# Designing a minibinder against a bacterial cytoplasmic protein

The target was a bacterial cytoplasmic protein, or possibly one domain of it. Its binding site lay toward the N-terminus, where helices and an adjoining loop presented nonpolar side chains among polar and charged ones.

Target sequence: MKSPKMDQGKLFYDISALVENIRNAVASVVNSNITLMYWQIGERINKELLDGERAAYGKQIVSQLATQLQERFGKRGFQERNIRRMMQFAELFPDFKIVSQVATQLSWSHFLELLSVKKELQREFYLTMSINEKWGRNTLRAKIDGMLYERTLISGKPDKIIKTELVKLKTGEPISADLVFKSPYFLDFAGLKGMYSEKSLEDSLIASLEEFIMELGVGFTFVERQKRMIIDGEDFYLDLLFYNRKLRRLIAIELKLGKFKAAYKGQMELYLRWLEKNEKQKGEESPMGLILCAEGGKEQIELLQLEQSGIKVAEYLTELPDKQLLKEKLHSEIKKRNERLEEIE

Starting binder, 88 residues: MSERLKDLREDIIKIIQRMMKEVMEKLEEAIEEAANGDLSPEEKQLIKKVLRAFITALNKLLNFFFNPYGGGSFSDFFDFDFDFDFFF

Backbone model:
Amino acid sequence: MKSPKMDQGKLFYDISALVENIRNAVASVVNSNITLMYWQIGERINKELLDGERAAYGKQIVSQLATQLQERFGKRGFQERNIRRMMQFAELFPDFKIVSQVATQLSWSHFLELLSVKKELQREFYLTMSINEKWGRNTLRAKIDGMLYERTLISGKPDKIIKTELVKLKTGEPISADLVFKSPYFLDFAGLKGMYSEKSLEDSLIASLEEFIMELGVGFTFVERQKRMIIDGEDFYLDLLFYNRKLRRLIAIELKLGKFKAAYKGQMELYLRWLEKNEKQKGEESPMGLILCAEGGKEQIELLQLEQSGIKVAEYLTELPDKQLLKEKLHSEIKKRNERLEEIE
Amino acid sequence: MSERLKDLREDIIKIIQRMMKEVMEKLEEAIEEAANGDLSPEEKQLIKKVLRAFITALNKLLNFFFNPYGGGSFSDFFDFDFDFDFFF
Repeated sequence: MKSPKMDQGKLFYDISALVENIRNAVASVVNSNITLMYWQIGERINKELLDGERAAYGKQIVSQLATQLQERFGKRGFQERNIRRMMQFAELFPDFKIVSQVATQLSWSHFLELLSVKKELQREFYLTMSINEKWGRNTLRAKIDGMLYERTLISGKPDKIIKTELVKLKTGEPISADLVFKSPYFLDFAGLKGMYSEKSLEDSLIASLEEFIMELGVGFTFVERQKRMIIDGEDFYLDLLFYNRKLRRLIAIELKLGKFKAAYKGQMELYLRWLEKNEKQKGEESPMGLILCAEGGKEQIELLQLEQSGIKVAEYLTELPDKQLLKEKLHSEIKKRNERLEEIE
Repeated sequence: MSERLKDLREDIIKIIQRMMKEVMEKLEEAIEEAANGDLSPEEKQLIKKVLRAFITALNKLLNFFFNPYGGGSFSDFFDFDFDFDFFF
């Protein structure tokens, strides 16, 4: 018996998907070509001003150009402000091959946000992250406002991560685990004050599980707390067990008060081997460990070669740094980098 | 200076015209690809509606660049890519 209702439902869905695909293709074509046009206009004007040596010439030519383009193409779109944005765009992103590659994935709105970022490494960080994580413009703005680069700078990773991820972007390789894990983790939402136990820390994180998952980042799914493992007839308990969809692996998390201790490696390795034997599913990568400590031991972490064991150590903060103090520290670091660059010159 | 400004302006006009040409060619390719499908009459009618939306979007783009009396800001044109709901 024929059913026009079932045929109409499939037909409607198939046509709706086709329409949406065409809408997305049109938006992509228009958006990328406008971005490339802006770059080329800015680059051409910048070349003209480089050949001229007088500052008054530059101001005059941009003003006259804006008037003439507005007469030809409408008063909107070619105001001096927008022309200066085009010039800034070509100046800050001088490699056309890179711009042409990323323009298929980022909109002009993304580039406008990136133009507001003053430091080249910081711009490259947000550019790379926007592409790898498929951030929309609003997400990019939120990450800039939330000081993601500054968090990464505190960890000491931004130069290495940027260089590695730029190479992977050009080769199409998957995102590294270093971009999945943070340091430090901001656990201010837990409401911990004064002295607290490891149980209190764990209980508070579970009580605010949504905020904890958001701080952990992309791909984390909660599996279990206080995971019981029986080893040599004795009970062992793993504080927290997660799964990360980007890495396709279980993530064992241990919460520690105070400073990292070398003994934590042995404990975590025991748990990771047990999980690999007893909990890993076919098609998953080997489990990884994350040890959250209030204070790191950077030299101990390097000497113990924890990354070869699949173990990451990260610090956590239960109270946010004063925003003003953090800004002062960032300004100091920028000043130090600028002074070093001037000495080299 | 008047000659350098004229050359700069003409180069920029060529850049804008090249952008319009690229958009037109890619839209024509999308239309041809859709038209070459094995489609029912209902699917062909929906494709015609989508093609009218393409033509309308292209006309709005042309109005931003070639209408000396036009409305809309340059930022409104840029946001146009994210708001095609008025086509449907």

In the starting model, binder helix 1 ran from target Y57 and Q64 past M37 to V26. Helix 2 lay against the target stretch from L11 to V26, and the following loop reached target Y38, R76 and W108. All structures and effects on binding were computed, not measured. Each candidate was made by mutating the current lead, the best binder so far.

1. The first candidate combined L8D in helix 1 with L46I and F64L in helix 2, and it ranked far worse than the starting design. Binder L8 had rested against target R44, I45 and E48, and binder L46 against target I15, while position 64 had no stable partner. The candidate could not be placed reliably. A carboxylate beside target I45 and the acidic E48 was a plausible cause, although it was not tested alone.

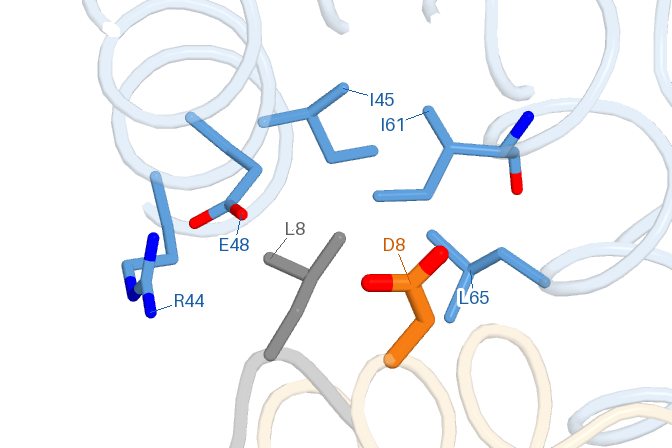
L8D overlaid on the earlier pose near target R44, I45 and E48, with the old side chain gray, the new one orange and target residues blue. These views use one predicted model apiece and draw its polar contacts as dashes; the text follows the consensus of the predictions, so the two can differ.

2. V23I in helix 1 and P68N in helix 2 were predicted to improve binding greatly. Binder I23 kept the valine's contacts with target V29 and N33 and added V30, suggesting that the extra carbon suited this nonpolar patch. Position 68 only grazed the target loop before and after. The binder also shifted, bringing its F66 against target I34 and Y38. Both mutations were carried forward, their separate contributions unknown.

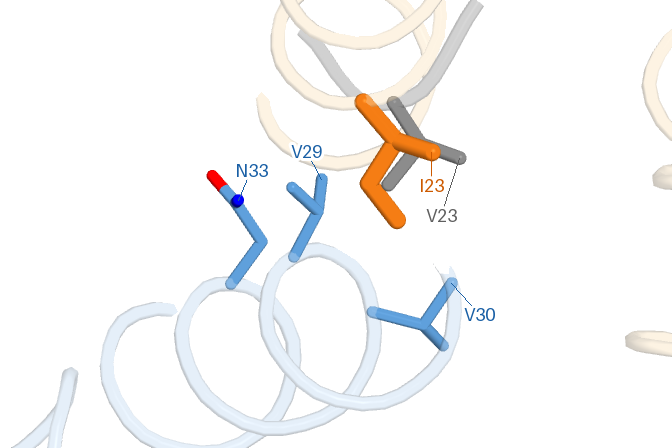
V23I beside target V29, V30 and N33.

3. The calculation strongly disfavored L8Y, K26D and L39Q, finding no dependable binding mode. In the current lead, binder L8 sat among target R44, I45, E48 and L65, binder K26 leaned on target V29, and loop residue L39 brushed target L18. Tyrosine may have been too bulky and polar for the leucine's niche, while aspartate lacked lysine's long aliphatic stem.

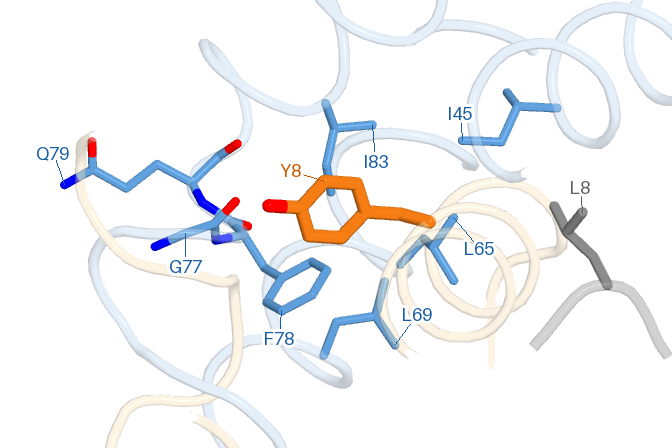
L8Y overlaid on the earlier pose, with target I45, L65, L69 and F78.

4. A candidate carrying L8N, I16F, L39R and N68V ranked far worse, and its placement was uncertain. Binder positions 39 and 68 had been peripheral, whereas I16 had nestled among target M37, I41, F73 and F78. Phenylalanine might have crowded that cluster, and asparagine at position 8 probably matched target I45 and L65 poorly.

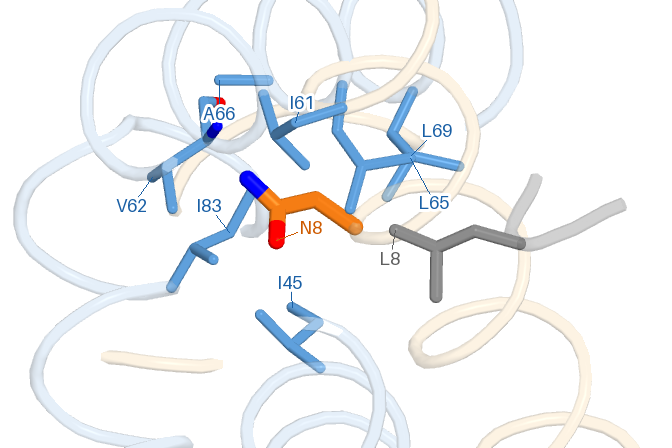
L8N overlaid on the earlier pose, with target I45, I61 and L65.

5. F66Y in helix 2, with F74L and S75V in the following loop, was predicted to impair binding severely. Binder F66 had contacted target I34, M37, Y38 and F78, binder F74 had covered target V30 and I34, and binder S75 had hydrogen-bonded to target N31. In the shifted complex, their replacements made glancing contacts at most. Tyrosine's hydroxyl may have been unwelcome in the nonpolar patch, and valine could not supply serine's side-chain hydrogen bond.

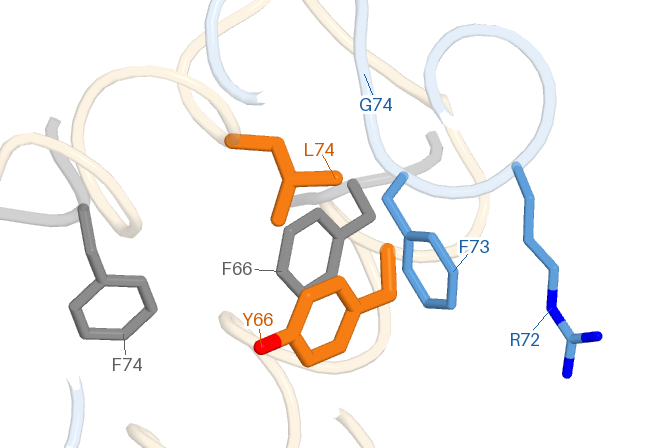
F66Y and F74L with target R72, F73 and G74, the old binder overlaid on the new pose.

6. N67P and G72E together were heavily disfavored, and no reliable complex emerged. Binder N67 in helix 2 had hydrogen-bonded to the backbone of target K75, while loop residue G72 had skimmed target W108 and S109. Proline could not donate that bond and may have distorted the helix. Replacing glycine may also have restricted the loop.

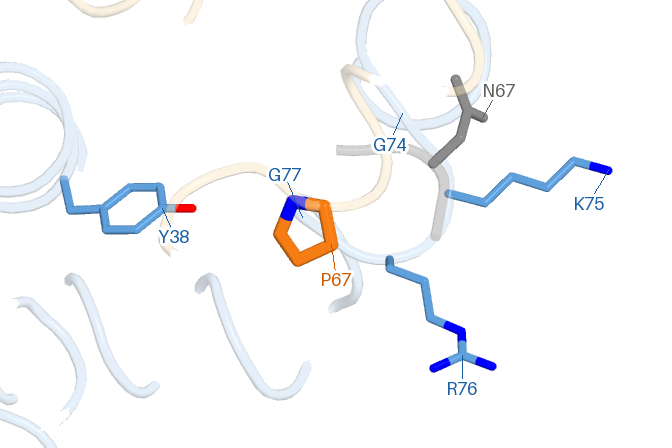
N67P overlaid on the earlier pose near target G74, K75 and R76.

7. With E43Y and L46E in helix 2, the candidate ranked far worse. Binder Y43 exchanged an unfavorable proximity to target D14 for contact with target L11, but binder E46 lost the leucine's light contact with target I15. The binder shifted, and its R4 and F66 lost their packing against target E48 and Y38, respectively. These wider losses may have outweighed any relief of charge repulsion.

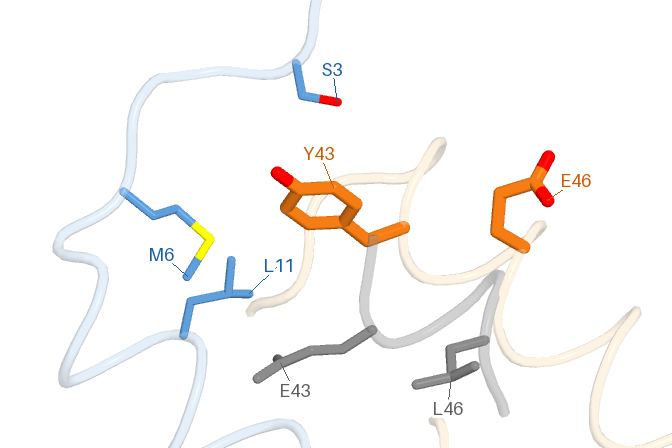
E43Y and L46E with target S3, M6 and L11, the old binder overlaid on the new pose.

8. I13A and I16M in helix 1, together with F51 in place of leucine in helix 2 (L51F), were predicted to boost binding. Alanine gave up most of the contact with target R72 and F73. Methionine retained target M37, F73 and F78 but not I41, and position 51 stayed against target I22. Elsewhere, binder L5 gained target L65 and Q68, while binder F66 lost backbone hydrogen bonds. These mixed changes did not clearly explain the gain. The candidate became the current lead.

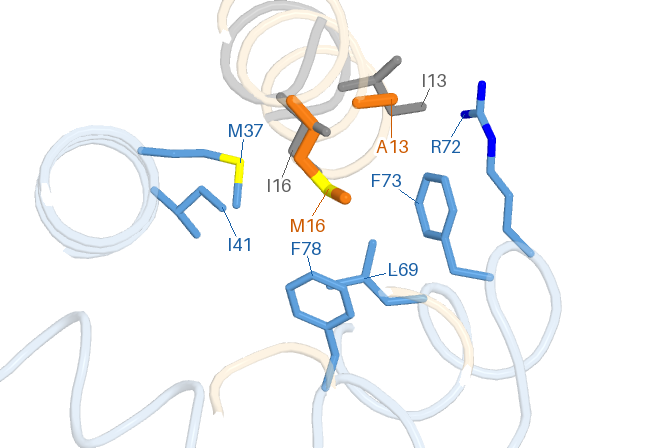
I16M and I13A among target M37, I41, R72, F73 and F78.

9. M16Y, L27Y and F66R were predicted to diminish binding sharply, leaving no trustworthy arrangement. Binder M16 and F66 had shared target M37 and F78, while binder L27 had lain against target V26 and V29. Arginine probably put a charge into a nonpolar region, and the tyrosines may have needed more room than was available.

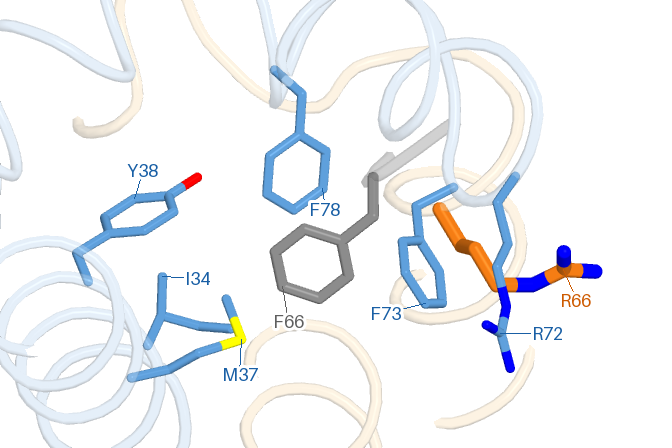
F66R with target I34, M37, Y38 and F78.

10. The combination of I15W, F51Y, Y69W and G71Y ranked far worse and could not be positioned with confidence. Binder I15 had contacted target Q40 and I41, and binder F51 target I22. In the binder loop, Y69 had grazed target R76 and G77, and the G71 backbone had hydrogen-bonded to target Y38 and W108. Every mutation added bulk, so crowding was a reasonable inference.

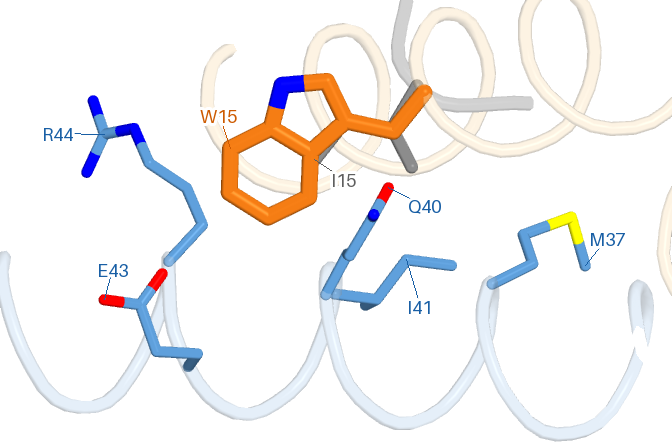
I15W overlaid on the earlier pose near target M37, Q40, I41 and R44.

11. The calculation favored R9M, M19S and A30I in helix 1, combined with V50E in helix 2. Binder M9 traded arginine's hydrogen bond to target Q68 for broader packing across target L65, Q68 and L69. Binder S19 stayed against target M37 and hydrogen-bonded to the backbone of target N33. Where alanine had scarcely reached target A25, isoleucine engaged target I22, A25, V26 and V29. Position 50 had no stable partner in either form. Better nonpolar coverage probably helped, and all four mutations entered the current lead.

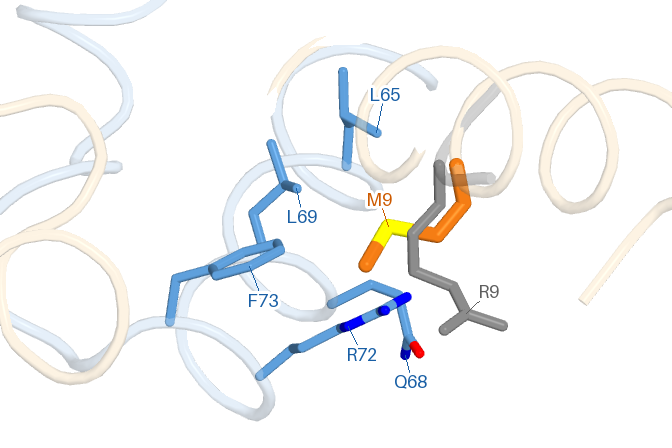
R9M beside target L65, Q68 and L69.

12. M20F in helix 1 and F65Y in helix 2 were predicted to impair binding greatly. Position 20, previously without a steady partner, gained target M37, while the faint contacts of position 65 moved from target I34 and Y38 to F73. The binder shifted, separating its F66 from target M37 and its M16 from target I41. The new phenylalanine may have competed for an already occupied surface.

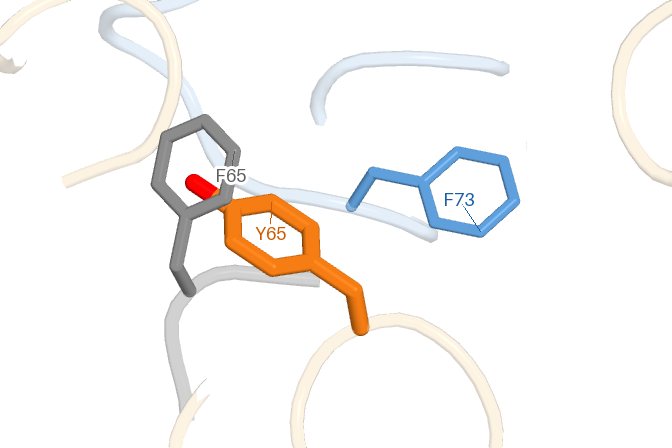
F65Y near target F73, the old binder overlaid on the new pose.

13. The candidate with M1R, K26A, L27A and F65L ranked worse. At the binder's N-terminus, arginine lost methionine's contact with target Q68. In helix 1, A26 kept only a trace of the contact with target V29, although A27 still met target V26. Position 65 lost its marginal contacts. Reduced packing was a likely explanation.

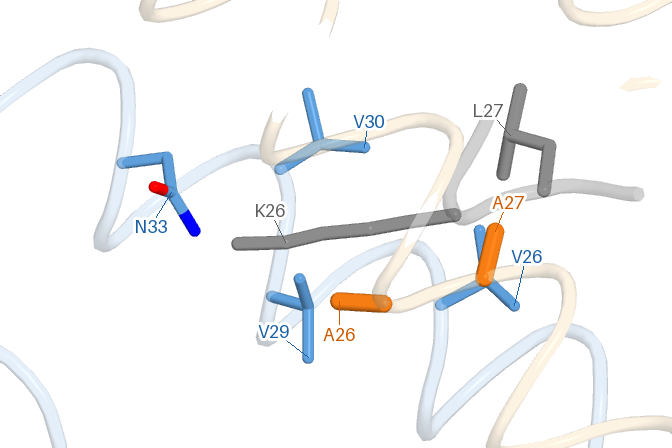
L27A and K26A beside target V26, V29, V30 and N33.

14. F54M in helix 2 and G71A in the loop were strongly disfavored. Binder M54 kept target V26 and added R23, but binder A71 lost glycine's backbone hydrogen bond to target Y38 and only brushed target F73. Helix 1 also lost some packing. Glycine can adopt backbone angles unfavorable to other residues, so a changed loop shape was a possible cause.

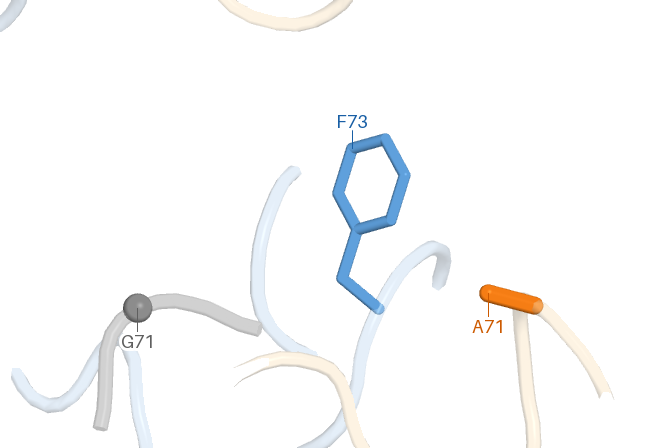
G71A near target F73, the old binder overlaid on the new pose.

Candidate 11 was the best overall, ranking far better than the start with a confidently predicted interface. It carried R9M, I13A, I16M, M19S, V23I, A30I, V50E, L51F and P68N.

Final binder: MSERLKDLMEDIAKIMQRSMKEIMEKLEEIIEEAANGDLSPEEKQLIKKEFRAFITALNKLLNFFFNNYGGGSFSDFFDFDFDFDFFF

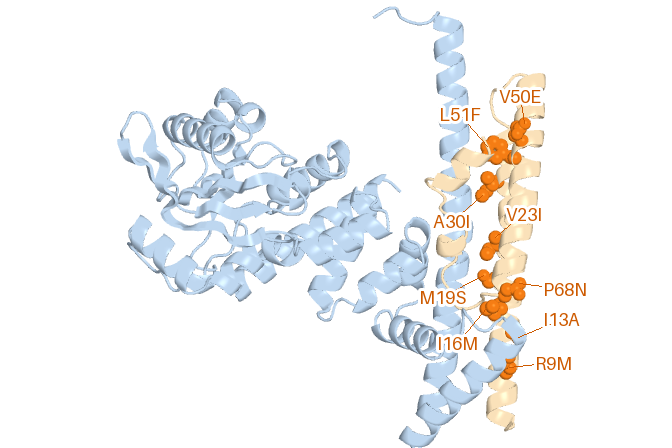
The final complex, with the target pale blue, the binder pale orange and side chains that differ from the start as orange spheres.

For this target, the predictions favored a long, largely aliphatic face on binder helix 1. Its L5, L8, M9 and I12 covered the region around target I45 and L65, its I15 and M16 met target M37 and I41, and its I23, L27 and I30 followed the target helix from N33 to I22. Polar residues complemented this face: binder R4 and D11 formed salt bridges with target E48 and R44, and binder S19 bonded to the target backbone.

Beyond helix 1, the favored design placed phenylalanines at binder positions 51, 54, 66, 74, 80 and 84 along the target surface from V19 to M37. Glycines at binder positions 70 to 72 made backbone hydrogen bonds with target Y38, F73 and F78. Disfavored candidates included those with polar or aromatic replacements at binder position 8, aromatics at 15, 16 or 20, a hydroxyl or charge at 66, proline at 67, or substitutions for glycines 71 and 72. Because mutations always came in groups, each of these preferences remained an inference.